Fitting a minibinder to the transcriptional regulator MraZ

A tryptophan sits on one helix of the bacterial transcriptional regulator MraZ, in a patch it shares with valine, leucine and phenylalanine side chains and with charged residues around the edges. Our target is the Aeromonadales protein, and our binder has 64 residues and meets it with two helices. All structures and outcomes here come from computational comparisons of modelled interfaces, not from measurement.

The target sequence: MFTGLLLSGTNDVSLDLKGRMAIPARYKELIKDESDGQLIVTRSLFDKCLWIYPTSEWENVVESLGALPTITDPLCRTIQRIVLGSAVFCSLDAQGRILIPQELRTEASLEKKAFLIGFNNKFELWSEENFKAQREIDNNLLMDACKSMESHSLLANLKL

The starting binder: GMTKVERQIYFTKLSLQILQSLYEDASRRGGPDAKEEMKQLEKNMREVRERIAELEAKLAAEQQ

Co-folded model of the target and the binder:
């Protein structure tokens, strides 16, 4: 059976002093149904944010990481170290919150205000500062590329 | 076929195997950066082993 998960939406969230964050209500039933209230939090490979996976999607990630040719490729081992080596299991508590460990909060510069983004098979958790900085970078990249999108080989057929 | 809890155990044990490989690699490299990495991996592996124990207890309860 195809089990592709399509998380979407940007949500304002906040972390308390201990690092607990309430999961937006619209995702709680999906997390309970798909993952028994379990999430995995780890570092992003590409951005200054955290990745948060339902356990069912994490199983696919672990399988992929286990298949990497790490003996012959130091980059593959580095990918395992970042994604698997930083991963922490987090359960929803009775109030629908998860605890983000301090080490991961420090890595992502998380403070009180944050943004939780549904992104297909996972969430991204961004500090307010890093999110706004990344949005500015993205906007500038798009502004620079906008006039050449029609000639871009991968974007030429994009339906918008 | 495998039940949901059996799948969880399988993939959590796979995670542990990968973490153990990363630990062995750091041990072979040596040096202060590798020693710090090993400390973090030991903490992570401890947490993963605790999770495996929880899941195995859950499986035993479901089979009883």

That tryptophan is the target's W58. The binder's first helix lies along MraZ residues E59, V62, E63 and L84, reaching R77 and R81, while its second passes G85, F89, Q38 and D36. Each round mutates the current lead, the best binder so far, and is compared with it.

We begin with S15L/R51H. In the first helix, S15 only grazes the target's W58, V62 and L84, and in the second, R51 rests against its Q38 and F89. Predicted affinity increases, and this pair becomes the current lead. L15 packs against W58, L84 and F89, while H51 hydrogen-bonds to Q38 and stays on F89, although binder D25 loses its salt bridge to target R81. Leucine plausibly suits this greasy patch better than a small polar serine, but either mutation could be responsible.

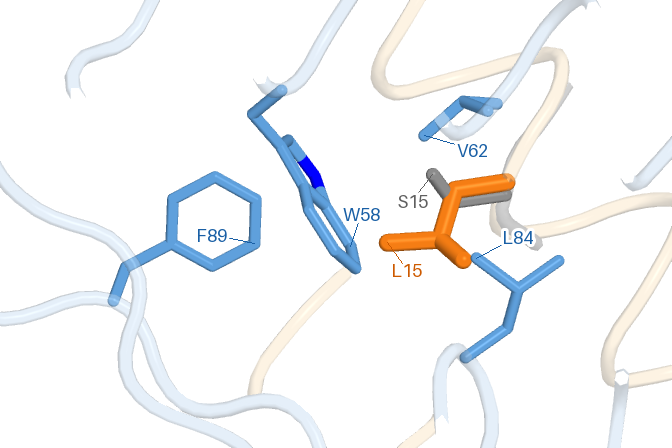
S15L beside target W58, V62, L84 and F89, with the old side chain gray, the new one orange and target residues blue. Only one of the repeated predictions is pictured each time, with dashes for its possible hydrogen bonds; only those that persist from model to model count as bonds in the text.

Round two, L15V, shortens the leucine that lies on the target's W58, L84 and F89. Predicted binding is about the same, so leucine stays. Valine touches V62 instead, and binder residues 11, 19 and 22 pick up packing contacts that may make up the difference.

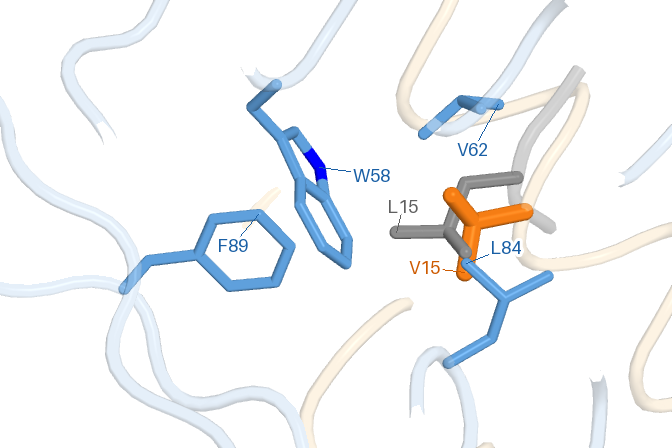
L15V with target W58, V62, L84 and F89.

R7H/T12M alters two first-helix residues that only skim MraZ, R7 at E59 and T12 at F89. The pair is strongly disfavored by the calculation and is dropped. No reliable pose emerges. Losing a positive charge near an acidic stretch might matter, but such light contacts do not explain so large an effect.

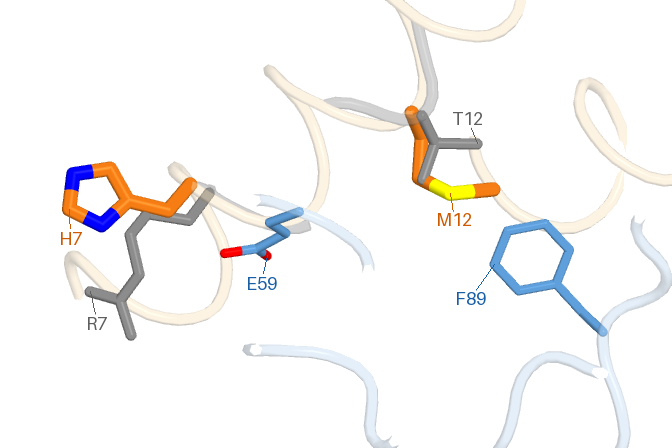
R7H and T12M near target E59 and F89.

Next is L22G/E47W. L22, in the first helix, leans on the target's Q80, and E47, in the second, brushes its V88. The modelled interaction gets much weaker, and the lead is unchanged. The model cannot place this binder with confidence. Glycine removes a packing side chain and tends to loosen helices, while tryptophan adds considerable bulk, so both are suspects.

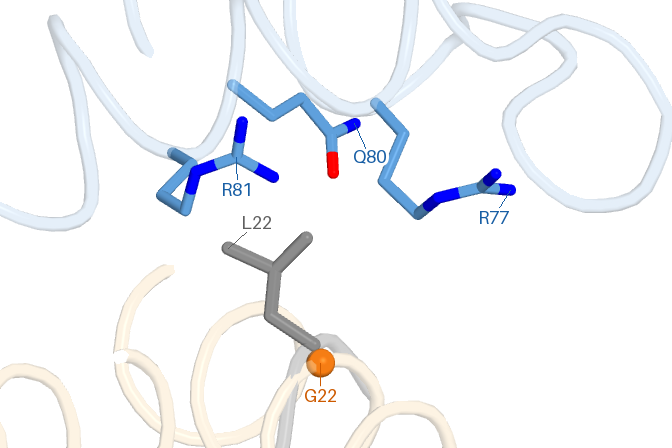
L22G with target R77, Q80 and R81.

In I18E/L41K, the first-helix isoleucine sits against the target's G66 and L84, and the second-helix leucine just reaches its G85. Predicted affinity decreases sharply, so neither mutation is kept. There is no dependable pose to inspect, but a reasonable guess is that charges fit poorly where hydrocarbon met the target, since burying a charge means stripping away its water.

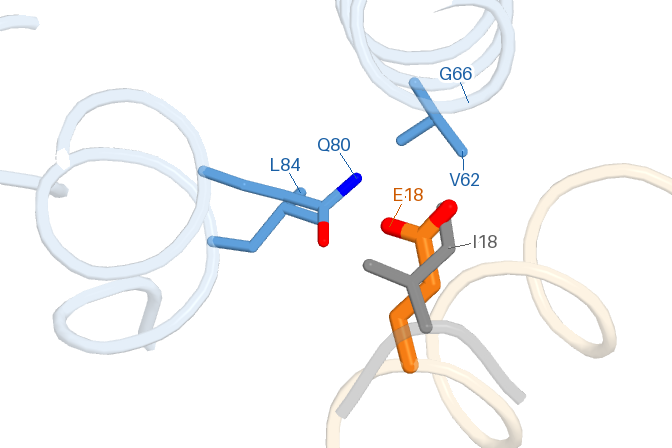
I18E among target V62, G66, Q80 and L84.

Round six tries R7Y/N44H. R7 has its faint contact with the target's E59, and N44, in the second helix, hydrogen-bonds to the backbone of target G85. Predicted binding is far weaker, and the variant is set aside. Its placement is uncertain. Histidine may be unable to reproduce asparagine's bond, though the loss of arginine could also contribute.

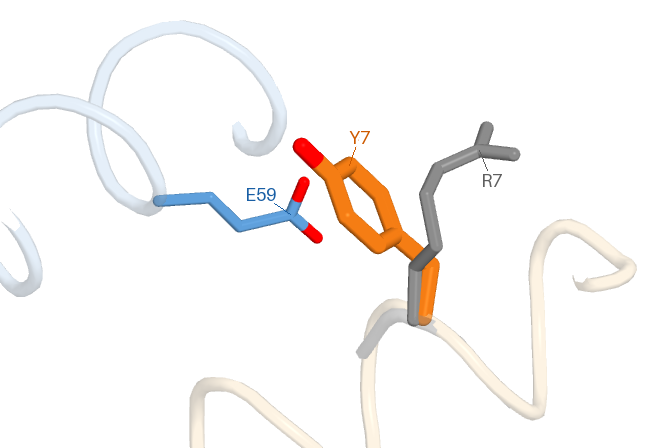
R7Y near target E59, with the variant laid onto the earlier design's pose.

L19Y/N44Y replaces a first-helix leucine at the fringe of the target's L84 and G85, along with the same backbone-bonded asparagine. This is predicted to diminish binding greatly, and the lead stands. Again no trustworthy pose appears. Two tyrosines may be too bulky here, and both replacements of N44 now accompany large losses, though neither comes alone.

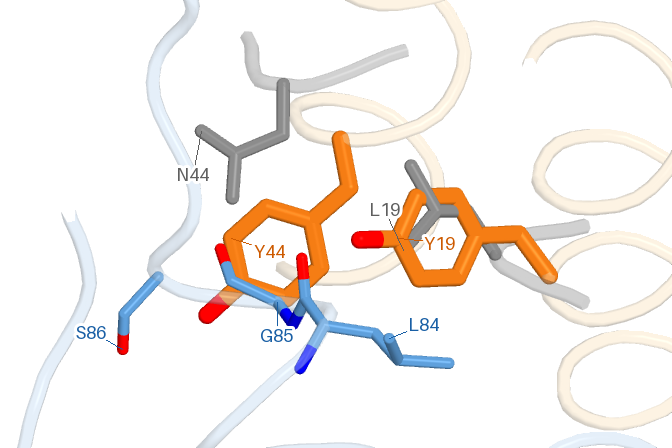
L19Y and N44Y beside target L84, G85 and S86.

I18M changes only the isoleucine resting on the target's G66 and L84. The modelled interaction gets weaker, so isoleucine remains. The variant has no well-defined pose. Since methionine is also hydrophobic, position 18 seems to need more than greasiness, perhaps isoleucine's compact, branched shape.

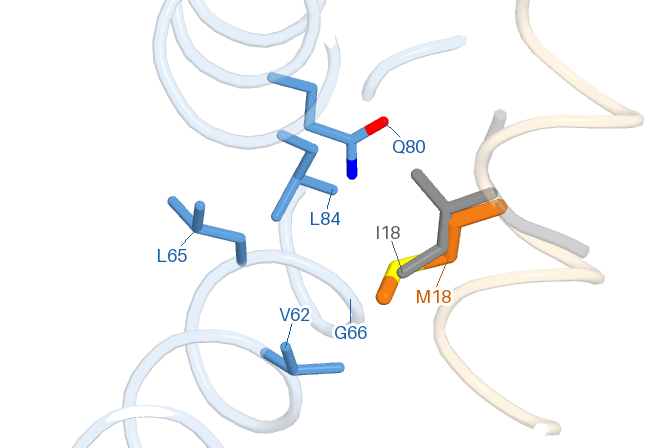
I18M with target V62, L65, G66, Q80 and L84.

E37D trims a second-helix glutamate that both packs against the target's R81 and forms a salt bridge with it. Predicted affinity holds level, and the lead keeps E37. Aspartate preserves the bridge without the packing, which suggests that the extra length adds little.

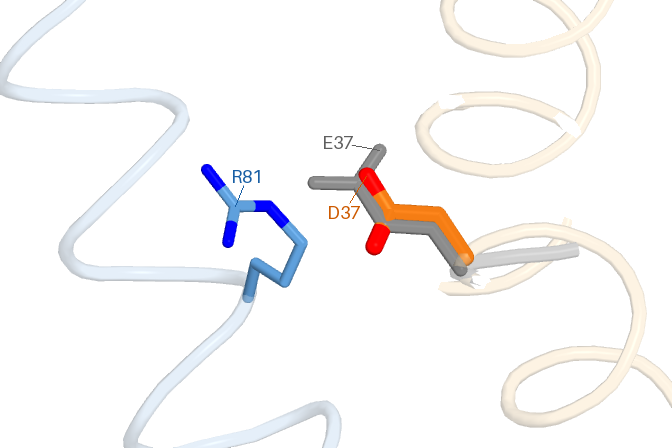
E37D facing target R81.

Round ten brings F11I/V48T. F11 lies across the target's E59 and E63 from the first helix, while V48 in the second hardly meets its F89. The calculation favors the pair, making it the current lead. I11 keeps both glutamate contacts and adds V62, and T48 remains marginal. Binder R7 gains a salt bridge to target E63 as binder K4 loses one to D36. Closer packing at 11 may help, but the two mutations are not separated.

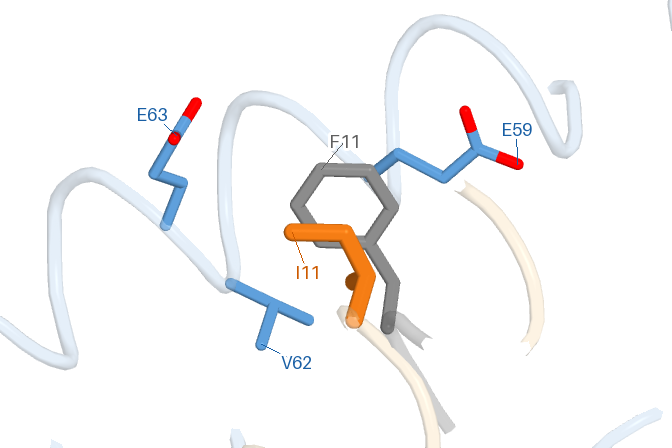
F11I against target E59, V62 and E63.

K4A/L15H removes a first-helix lysine now barely in reach of the target's D36 and swaps the leucine, which in this lead packs on target L84. Predicted binding is essentially unchanged, and neither is adopted. A4 makes no lasting contact, while H15 packs on W58, V62 and L84 and hydrogen-bonds to the L84 backbone. That bond may offset the cost of putting a polar ring in a hydrophobic patch.

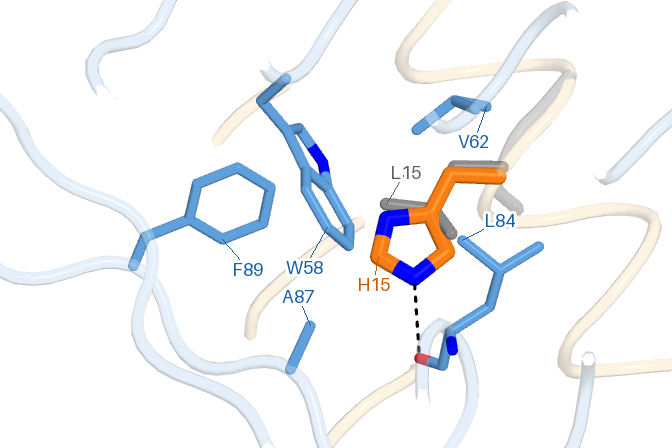
L15H among target W58, V62, L84, A87 and F89.

E47N acts alone on the glutamate that brushes the target's V88. It is predicted to boost binding greatly and joins the current lead. N47 packs on V88 and F89 and hydrogen-bonds to the F89 backbone. Binder T12, L19 and Q40 also gain contacts, with F89, G85 and E103 respectively. A short, neutral amide probably fits against this strand better than a longer, charged side chain, letting the helices settle closer.

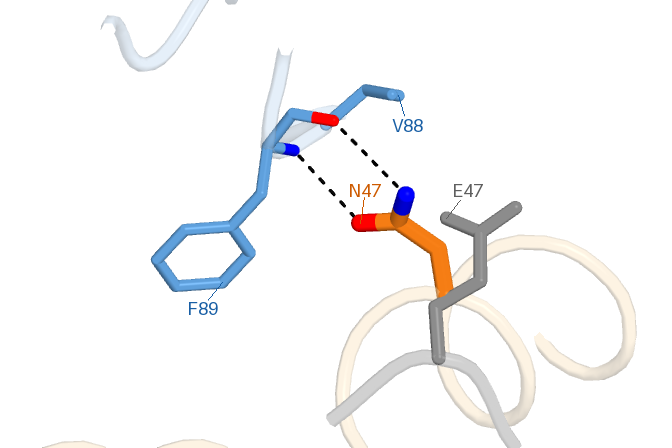
E47N beside target V88 and F89.

Q40L/E54Y changes two second-helix residues: Q40 packs on the target's E103, and E54 scarcely reaches its Q38. Predicted binding is stronger, and both are carried forward. L40 keeps the E103 contact, while Y54 packs on Q38 and hydrogen-bonds to D36. Trading an acid for a hydrogen-bond donor near an aspartate makes chemical sense, though the leucine may share the credit.

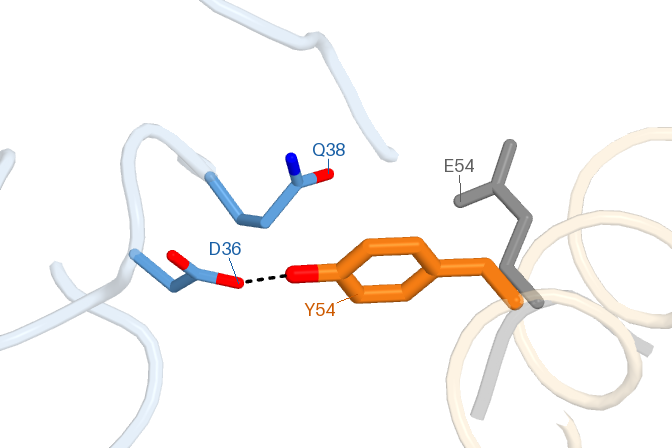
E54Y with target D36 and Q38.

E37L/N47H replaces the glutamate paired with the target's R81 and the asparagine that holds its V88 and F89. Predicted affinity decreases steeply, so the lead stays. L37 still packs on R81 but cannot form the salt bridge, H47 finds no stable contact, and binder L40 and L41 lose their packing. Removing two polar anchors at once is the likely cause.

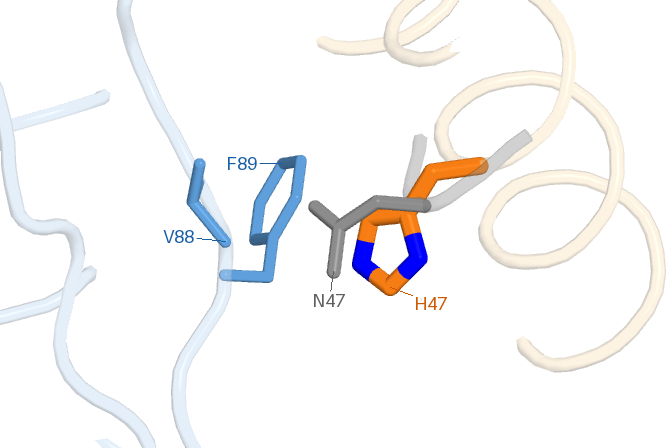
N47H near target V88 and F89.

I11Y puts a ring back where isoleucine covers the target's E59, V62 and E63. The modelled interaction is about as strong as before, and I11 is retained. Tyrosine packs on both glutamates and hydrogen-bonds to E63, but the V62 contact and binder R7's bridge to E63 disappear. These changes appear to cancel, so a ring is not in itself a problem here.

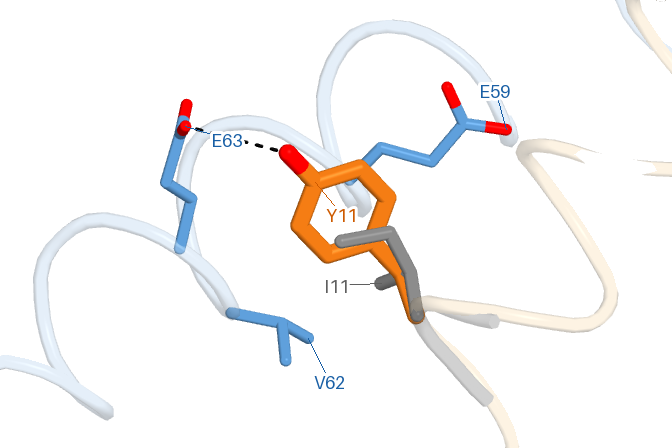
I11Y against target E59, V62 and E63.

D25E/N47Y lengthens the first-helix aspartate that bridges to the target's R77 and replaces the asparagine bonded to its F89 backbone. Predicted binding is much weaker, and the pair is discarded. E25 pairs with R81 instead. Y47 touches F89 and hydrogen-bonds to Q38, but the backbone bond is gone, as are the contacts of binder L40 and K43 with target E103. The ring may displace the second helix, although D25E could contribute too.

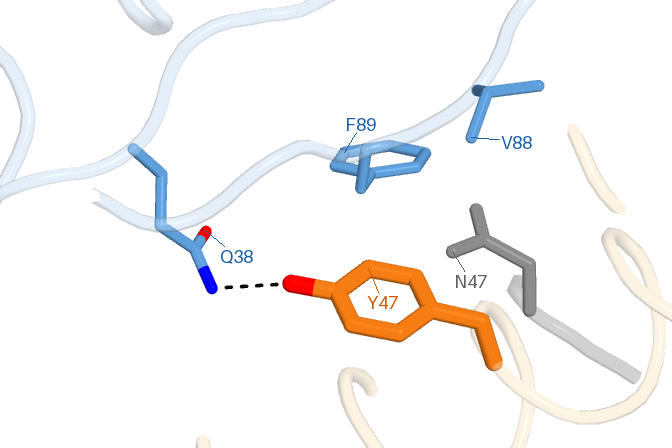
N47Y with target Q38, V88 and F89.

The best design overall comes from round thirteen and carries F11I/S15L/Q40L/E47N/V48T/R51H/E54Y. Its modelled interface is confident, and its predicted binding is far stronger than the starting binder's.

Its sequence: GMTKVERQIYITKLLLQILQSLYEDASRRGGPDAKEEMKLLEKNMRNTREHIAYLEAKLAAEQQ

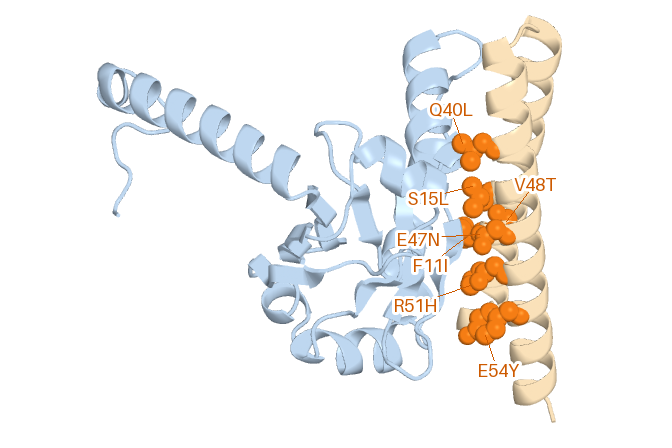
The final complex, with the target pale blue, the binder pale orange and side chains that differ from the start as orange spheres.

What does MraZ want from a binder? The predictions favor a hydrophobic first-helix face over the target's W58, V62, L84 and F89, supplied by binder I11, L14, L15 and I18. Position 11 also accepts tyrosine, and 15 accepts valine or, alongside K4A, histidine, but 18 prefers isoleucine even to methionine. On the second helix, they favor small amides that reach the target's backbone: N47 at F89, the clearest single gain, and probably N44 at G85. Binder H51 and Y54, each introduced with a partner mutation, cover the target's Q38 and D36.

Around that core, the favored design matches charges, with binder R7 facing E59 and E63, D25 facing R77, an acid at 37 facing R81, K43 facing E103 and K58 facing D36. The calculations argue against rings at 44 or 47, charges at 18 or 41, glycine at 22 and giving up R7, with the caution that each of those warnings comes from paired mutations.